# Nanobody mutants against an Alkalibacillus AMP-binding enzyme C-terminal domain-containing protein

Target sequence: MQQNEQLPETYQIESLITDHEQVVDAKVITIPHPEKGELIVAWVIANDSALTKEEIVKYCDRSNDISTPNYVLFTDEFPTTPSGKIQKIRLKEKALELINE

Starting nanobody (VHH) sequence: EVQVVESGGGLVQPGGSLRLSCAASGFSSSFIVFAIGWYRQAPGNQHERVAIINNKGTTAYPDSVKGRFTISRDNAKNTGYLQMNSLKSEDTAVYYCATRLRSRYGISWTYWGQGTQVTVSS

Predicted structure:
């Protein structure tokens, strides 16, 4: 994940989270918030159910150069288009449903 | 063009074993195979993930196959393997391999194979 084309911070957070030994994959999105502007949500595929949101946030916090997620949500798979591209818009929609009740 | 090809399916008796292979090709060396997953679908059901492995070897399995199925990969060949032991009739399904490619810019794509039939029957 290397190029001088202004990688969004979300990709940097994804890379950091997937470095964790109990994480299989991660996709990071933002959702709107009335007062904070945007919240950072990490969707995580973990190797078992033992990994906690708090562990992931703490892991990210050790970096110091990268924002930590406001929310961590676990899933078994990411939605894709028919052509195979992962659909971050669907992840945003699901996050809004879960966070807003 | 990117190709994902499954092989190794077939007919086996209950308690038997099969080993599935999944080979990914047709992409430039600037992409890596970040993750390889196996999914299955029986008629009338939605697909179910049965194993996934990332490029560091981190794996995940659902309880229905844990201890019976083992995923592995050979990064030099961009190939994943699913060892299926102690097979049950409930494991009968079409098994699909999904590969997640990741570019050096962090963009990810999932490519699916066409599926291989596994039938567990007396």
């Amino acid at each position: 994940m290397q190029q001088n084309e202004q990688l969004p911070e979300t990709y940097q957070i994804e890379s950091l989270i997937t470095d964790h030994e109990q994480v299989v994959d991660a996709k990071v999105i933002t959702i709107p918030h009335p007062e904070k502007g945007e919240l950072i949500v990490a969707w995580v595929i973990a190797n078992d159910s033992a990994l906690t949101k708090e562990e992931i946030v703490k892991y990210c916090d050790r970096s110091n150069d990268i924002s930590t997620p406001n929310y961590v949500l676990f899933t078994d798979e990411f939605p894709t288009t028919p052509s195979g591209k992962i659909q971050k818009i669907r992840l945003k929609e699901k996050a809004l449903e879960l966070i807003n009740e | 063009e990117v190709q994902v090809v499954e092989s190794g399916g077939g007919l086996v008796q209950p308690g038997g074993s099969l080993r599935l292979s999944c080979a990914a090709s047709g992409f430039s060396s600037s992409f890596i195979v970040f993750a390889i997953g196996w999914y299955r679908q029986a008629p009338g059901n939605q697909h179910e993930r049965v194993a996934i492995i990332n490029n560091k070897g981190t794996t995940a399995y659902p309880d229905s196959v844990k201890g019976r199925f083992t995923i592995s990969r050979d990064n030099a060949k961009n190939t994943g393997y699913l060892q299926m032991n102690s097979l049950k009739s409930e494991d009968t399904a079409v098994y699909y391999c999904a590969t997640r490619l990741r570019s050096r810019y962090g963009i990810s794509w999932t490519y699916w194979g066409q599926g291989t039939q596994v039938t567990v029957s007396s």

The site centres on a target strand carrying Val24, Asp25 and Lys27. Around it lie a helix with Tyr11, Glu14 and Thr18, and loops that include Glu21 to Val23 and Asp76 to Ile86. The nanobody meets this surface with all three CDRs and several framework residues. Numbering is sequential along each chain and follows no antibody scheme.

All structures and outcomes here are computed predictions, and real binding may differ. Each mutant carries one mutation in the binder and is compared with the parent sequence, meaning the best design up to that point.

## p.Thr110Arg

Thr110 in CDR3 makes a backbone-to-backbone hydrogen bond with target Gly84. The p.Thr110Arg variant is dropped, as it is predicted to bind worse. It cannot be placed reliably on the target, so its contacts are unknown. A long, positive side chain may suit this loop poorly.

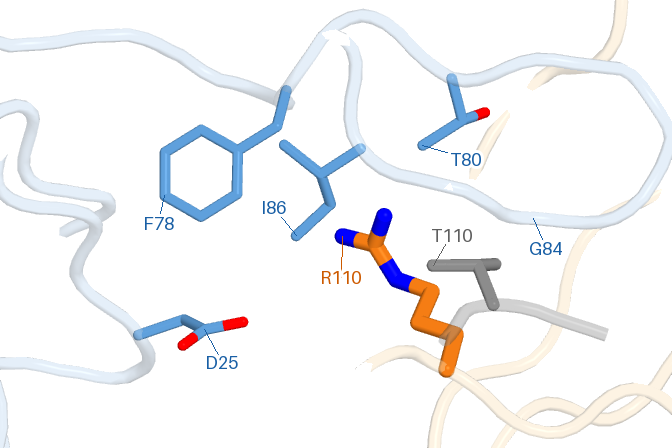
Position 110 for p.Thr110Arg, with the old side chain in gray, the new one in orange, and target Asp25, Phe78, Thr80, Gly84 and Ile86 in blue. Throughout, dashed lines are the polar contacts of just the one model drawn; the text goes by what most predictions agree on, which may be fewer bonds.

## p.Ser103Asn

Ser103 in CDR3 has no consistent contact with the target. Honestly, the p.Ser103Asn mutant looks like an improvement in predicted binding, and it becomes the parent sequence. Asn103 has no regular partner either, although binder His47 now rests against target Glu77. The local contacts do not explain the gain; an effect on CDR3 shape is one possibility.

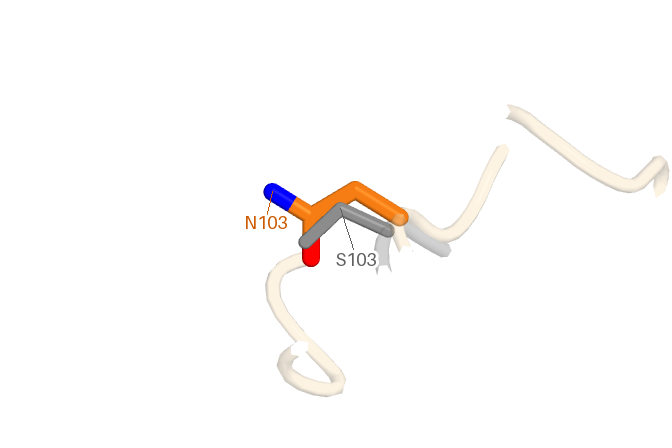
The p.Ser103Asn mutation, with no target residue near enough to draw.

## p.Arg102Tyr

Arg102 in CDR3 forms a salt bridge with target Asp25 in the starting design but holds no persistent contact in the current parent. The flag on p.Arg102Tyr is a possible no-op for predicted affinity, so arginine stays. Tyr102 hydrogen-bonds to target Asp25 and Lys27, while binder Tyr105 loses its packing against target Leu7. These changes may offset each other.

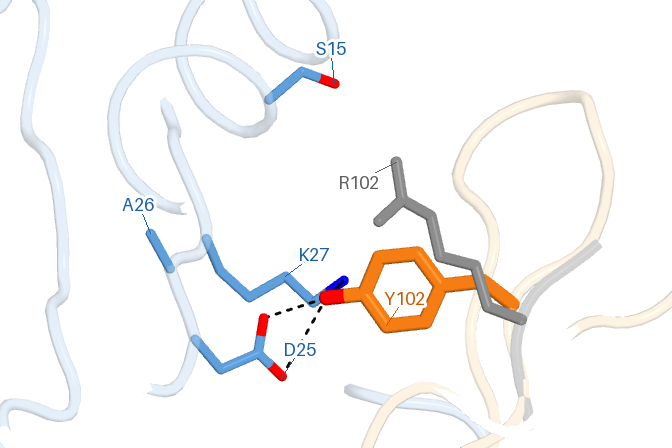
The p.Arg102Tyr mutation beside target Ser15, Asp25, Ala26 and Lys27.

## p.Thr58Phe

Thr58 in CDR2 hydrogen-bonds to the backbone of target Glu21 and nestles against Gln22, Val24 and Asn47. Think of p.Thr58Phe as a downgrade to expected binding; the parent stands. No dependable bound arrangement emerges. Phenylalanine lacks the hydroxyl and is probably too large for the space threonine fills.

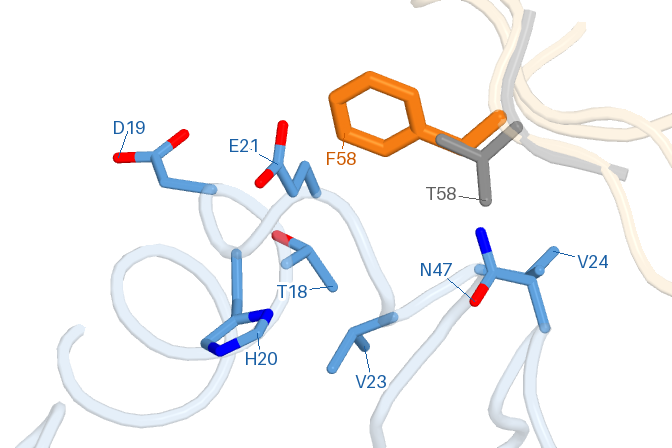
The p.Thr58Phe mutation near target Thr18 to Glu21, Val23, Val24 and Asn47.

## p.Thr110Glu

Thr110 in CDR3 still pairs its backbone with that of target Gly84. The computed binding call for p.Thr110Glu is a large gain, and the mutation joins Asn103 in the parent sequence.

Glu110 keeps the backbone bond and also lies against target Thr80. Binder Gly106 gains a backbone hydrogen bond to target Lys27, and binder Ser108 settles against target Ile86, although binder His47 loses its packing with target Glu77. Glutamate seems to seat this stretch of CDR3 better. Since arginine fares worse, length alone is unlikely to be the reason, and charge may matter near target Lys85, though no salt bridge appears.

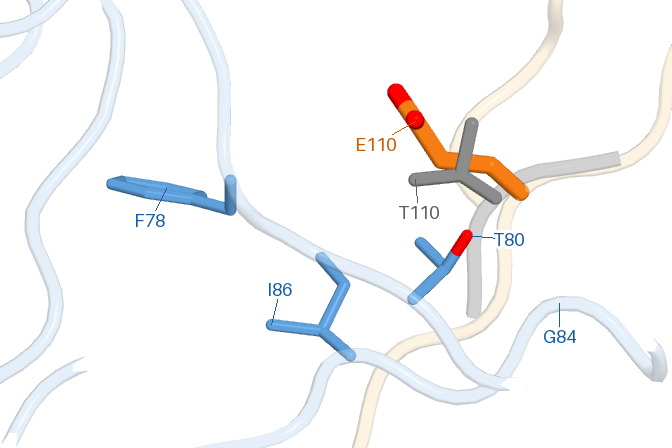
The p.Thr110Glu mutation with target Phe78, Thr80, Gly84 and Ile86.

## p.Ile52Glu

Ile52 in CDR2 makes a hydrophobic contact with target Val24. The p.Ile52Glu variant is a drop, predicted to bind far worse. Its position on the target is uncertain. The likely cost is burying a charge against valine, perhaps with added repulsion from target Asp76.

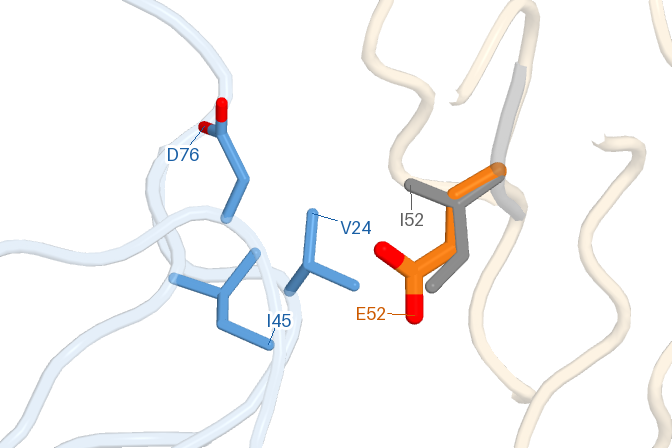
The p.Ile52Glu mutant laid onto the parent's pose, with target Val24, Ile45 and Asp76.

## p.Gly106Asp

Gly106 in CDR3 hydrogen-bonds through its backbone to target Lys27. Honestly, p.Gly106Asp looks like a long step backward in the prediction, and glycine stays. Asp106 touches target Tyr11 instead, and binder Glu110 loses its contact with target Thr80. Adding a side chain here may push the loop out of place.

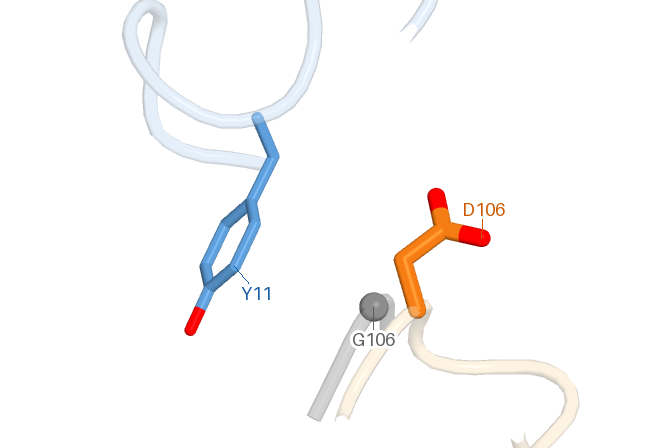
The p.Gly106Asp mutation next to target Tyr11.

## p.Ile107Asp

Ile107 in CDR3 only grazes target Lys85. The prediction flags p.Ile107Asp as a possible affinity gain, and it is carried forward with Asn103 and Glu110. Asp107 makes no lasting contact, so direct bonding does not explain the result. It may help to replace a largely unused hydrophobic group with a negative charge in the vicinity of the lysine.

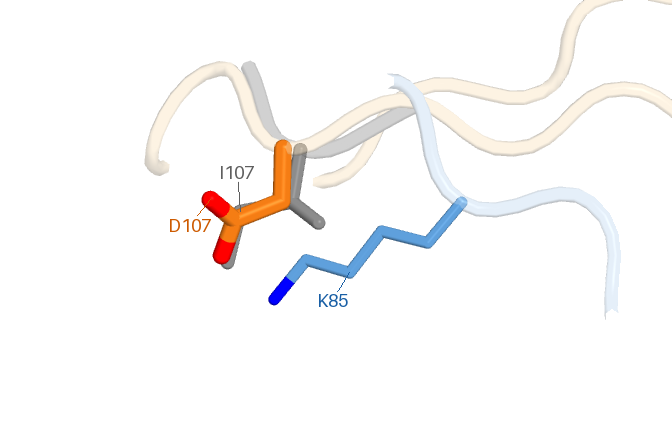
The p.Ile107Asp mutation and target Lys85.

## p.Gly106Ala

Gly106 in CDR3 retains its backbone bond to target Lys27 in the new parent. Think of p.Gly106Ala as a downgrade to modelled binding; it is not kept. Like aspartate, alanine trades that bond for contact with target Tyr11, and binder Glu110 comes away from target Thr80. Even a methyl group appears to disturb the loop, which points to a need for glycine's small size or backbone freedom.

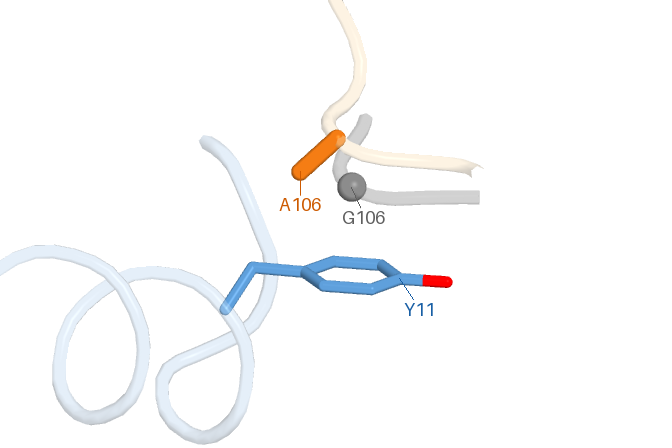
The p.Gly106Ala mutation next to target Tyr11.

## p.Thr58Tyr

Thr58 in CDR2 bonds to the backbone of target Glu21 and sits against Gln22 and Val24. The predicted binding call for p.Thr58Tyr is a large loss, so threonine remains. Tyr58 bonds instead to the backbone of target Asp19 and leans on His20 and Glu21. Packing is lost between binder Arg49 and target Asp76, and between binder Glu110 and target Thr80. Both aromatic replacements fare poorly, suggesting that a hydroxyl cannot make up for the bulk.

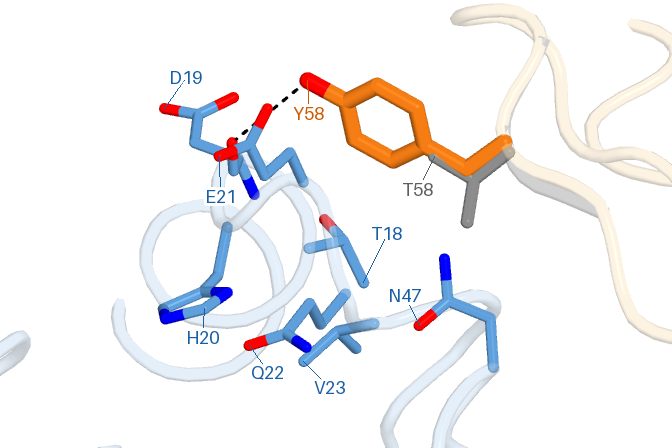
The p.Thr58Tyr mutation with target Thr18 to Val23 and Asn47.

## p.Arg100Asp

Arg100 in CDR3 forms a salt bridge with target Asp25 and lies against Phe78 and Ile86. The p.Arg100Asp variant is dropped, with far weaker binding expected. Asp100 loses those interactions and puts a negative charge near target Asp25. Binder Thr58 also loses its bond to target Glu21, while binder Thr59 gains a backbone bond to target Asn47. Repulsion and lost packing probably both contribute.

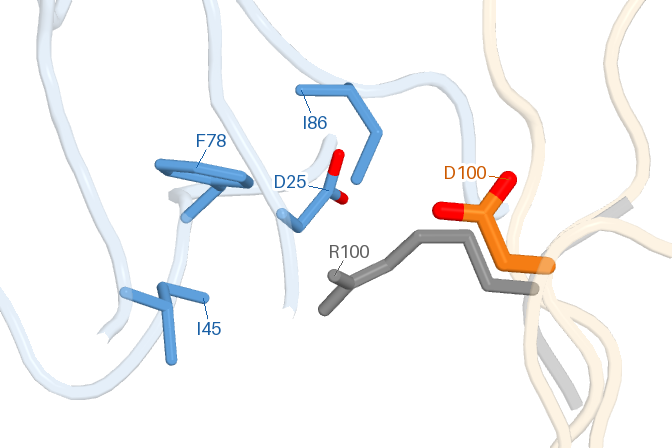
The p.Arg100Asp mutation among target Asp25, Ile45, Phe78 and Ile86.

## p.Asp107Tyr

Asp107 in CDR3 has no fixed partner on the target. Frankly, the p.Asp107Tyr mutant looks like a major step backward for predicted binding, and aspartate stays. Tyr107 merely brushes target Lys85, and binder Glu110 no longer rests on target Thr80. As with isoleucine, a bulky uncharged group seems to offer less here than an acid.

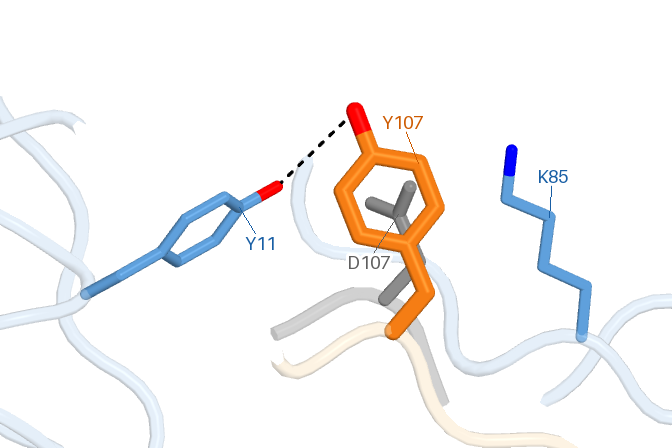
The p.Asp107Tyr mutation with target Tyr11 and Lys85.

## p.Phe34His

Phe34 in CDR1 sets its ring against target Thr18 and Asp25. The flag on p.Phe34His is a possible loss of computed affinity, and the parent is unchanged. His34 still touches target Asp25 and hydrogen-bonds to it and to the Val24 backbone. Contact with target Thr18 disappears, as does that between binder Glu110 and target Thr80. The new polar bonds apparently do not repay the lost packing.

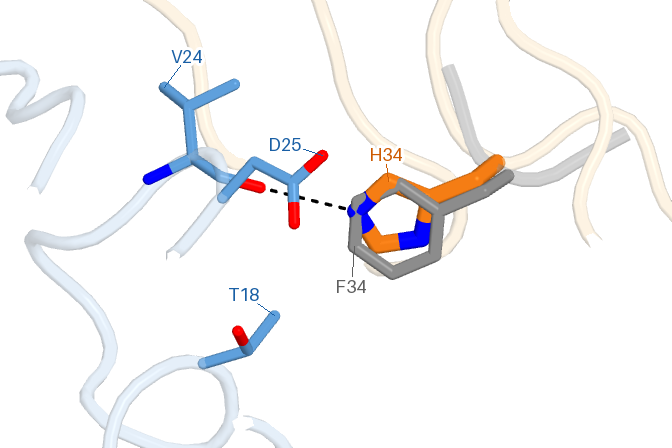
The p.Phe34His mutation facing target Thr18, Val24 and Asp25.

## p.Asn54Met

Asn54 in CDR2 hydrogen-bonds to the backbone of target Val23 and Val24 and also fits against Val24. Think of p.Asn54Met as a steep downgrade to predicted binding; asparagine is retained. Met54 keeps only the packing. Binder Thr58 gains packing with target Glu21, but binder Phe34 leaves target Thr18, and binder Arg49 loses its hydrogen bond and packing with target Asp76. The amide probably holds CDR2 in register in a way methionine cannot.

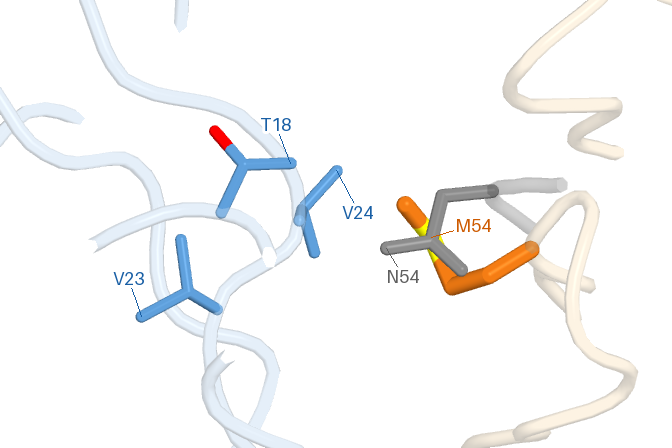
The p.Asn54Met mutation beside target Thr18, Val23 and Val24.

## p.Asp107Glu

Asp107 in CDR3 carries a negative charge without steadily touching the target. The modelled binding call for p.Asp107Glu is essentially no change, so the parent keeps aspartate. The longer Glu107 reaches target Lys85 and forms a salt bridge. The similar outcomes suggest that the charge matters more than a particular ion pair.

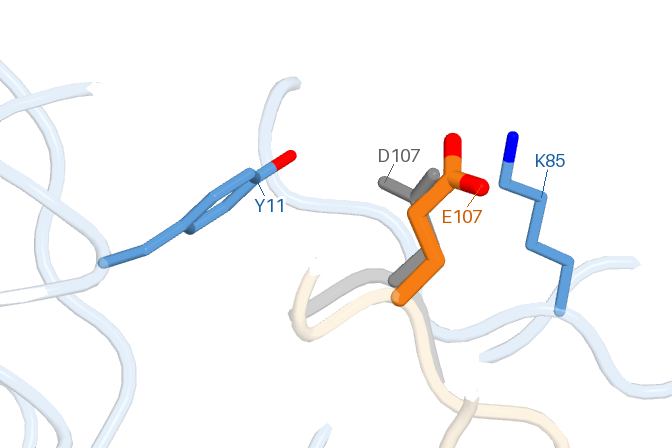
The p.Asp107Glu mutation with target Tyr11 and Lys85.

## p.Gly106Asp alongside Asp107

Gly106, whose backbone bonds to target Lys27, is again changed to aspartate, now with Asp107 as its CDR3 neighbour. This variant is a drop, predicted to bind far worse. Asp106 meets target Tyr11 and sits close to the like charge of Glu14. Binder Trp109 gains contact with target Ser83, but binder Glu110 loses target Thr80. Repulsion may add to the cost of a side chain already seen with alanine.

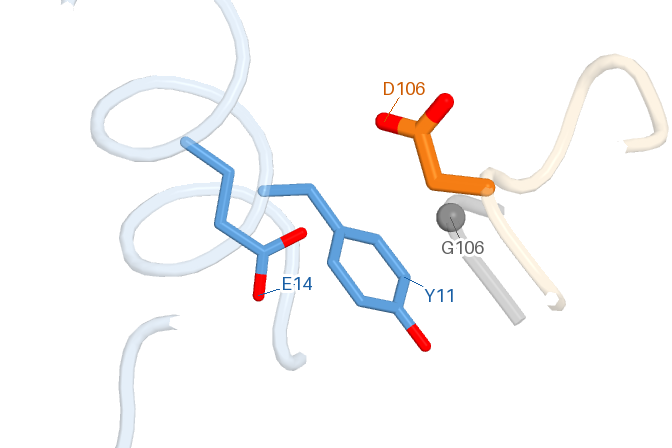
The p.Gly106Asp mutation near target Tyr11 and Glu14.

## p.Arg102Lys

In this parent, Arg102 in CDR3 forms a salt bridge with target Asp25 while lying near the positive Lys27. Honestly, p.Arg102Lys looks like a wash in the prediction, and arginine stays. Lys102 reproduces both the attraction and the like-charge proximity, and binder Phe34 adds contact with target Val24. The two basic side chains appear interchangeable here.

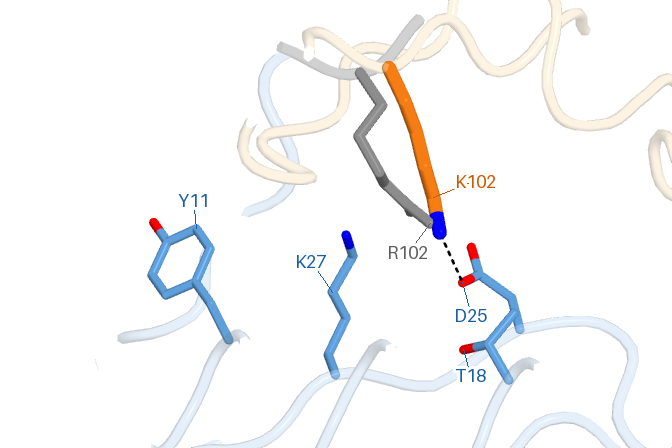
The p.Arg102Lys mutation with target Tyr11, Thr18, Asp25 and Lys27.

## p.Tyr105Asp

Tyr105 in CDR3 rests against target Glu5. The flag on p.Tyr105Asp is a possible no-op for expected affinity, leaving the parent as it is. Asp105 makes only glancing contact with target Leu7 and Tyr11. The ring, whose partners vary between parents, probably contributes little.

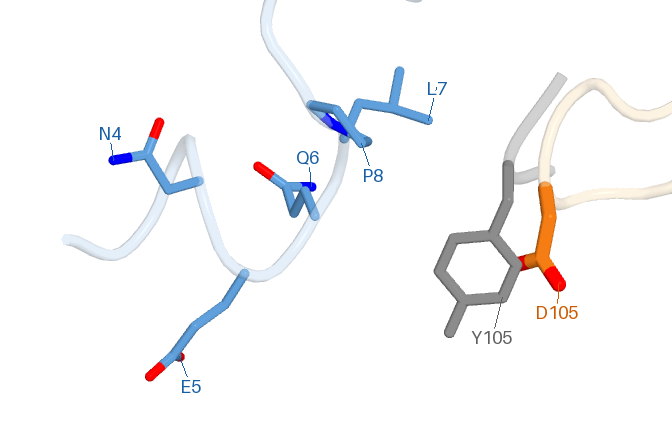
The p.Tyr105Asp mutation along target Asn4 to Pro8.

## p.Arg102His

Arg102 in CDR3 pairs with target Asp25, close to Lys27. Think of p.Arg102His as a downgrade to predicted binding; it is not carried forward. His102 hydrogen-bonds to target Lys27 but no longer engages Asp25. Binder Gly106 loses its own bond to that lysine, and binder Arg49 and Glu110 lose packing with target Asp76 and Thr80, respectively. Arginine, lysine and tyrosine can all reach target Asp25, so histidine may be too short.

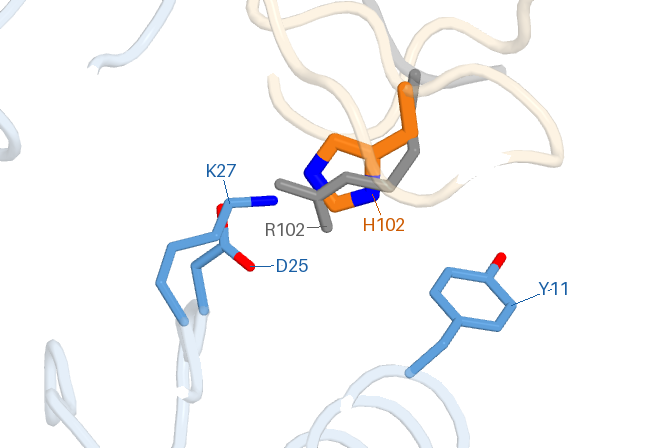
The p.Arg102His mutation with target Tyr11, Asp25 and Lys27.

## The design with p.Ser103Asn, p.Ile107Asp and p.Thr110Glu

The best sequence overall is: EVQVVESGGGLVQPGGSLRLSCAASGFSSSFIVFAIGWYRQAPGNQHERVAIINNKGTTAYPDSVKGRFTISRDNAKNTGYLQMNSLKSEDTAVYYCATRLRNRYGDSWEYWGQGTQVTVSS

It is predicted to bind far better than the starting design, with a confidently modelled interface. All three retained mutations lie in CDR3, and p.Thr110Glu gives the largest step.

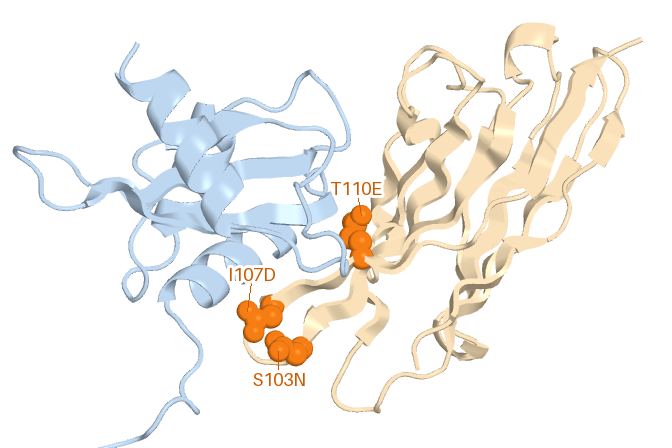
The whole complex, with the target in pale blue, the binder in pale orange, and binder Asn103, Asp107 and Glu110 as orange spheres.

## What this target wants from a binder

The predictions favor a close fit around target Val24 and Asp25. On the binder, that means a nonpolar ring at Phe34, a hydrophobic side chain at Ile52, an amide at Asn54 to bond with the target backbone, and a compact polar residue at Thr58. Binder Arg100 supplies both positive charge for target Asp25 and a long side chain for Phe78 and Ile86. Framework Arg49 pairs with target Asp76, although no mutant tests it.

Further along CDR3, the predictions favor glycine at 106, either acid at 107, and glutamate at 110 beside the target loop from Thr80 to Ile86. Asparagine is preferred to serine at 103 for reasons the contacts leave open. Position 102 accepts arginine, lysine or tyrosine, and position 105 accepts tyrosine or aspartate.

The changes predicted to weaken binding, and so best avoided, are acids at 52 or 100, aromatic rings at 58, methionine at 54, histidine at 34 or 102, tyrosine at 107, arginine at 110, and even a small side chain at 106. A new hydrogen bond or salt bridge does not by itself bring a predicted gain, so each mutation is best judged by what the whole interface keeps.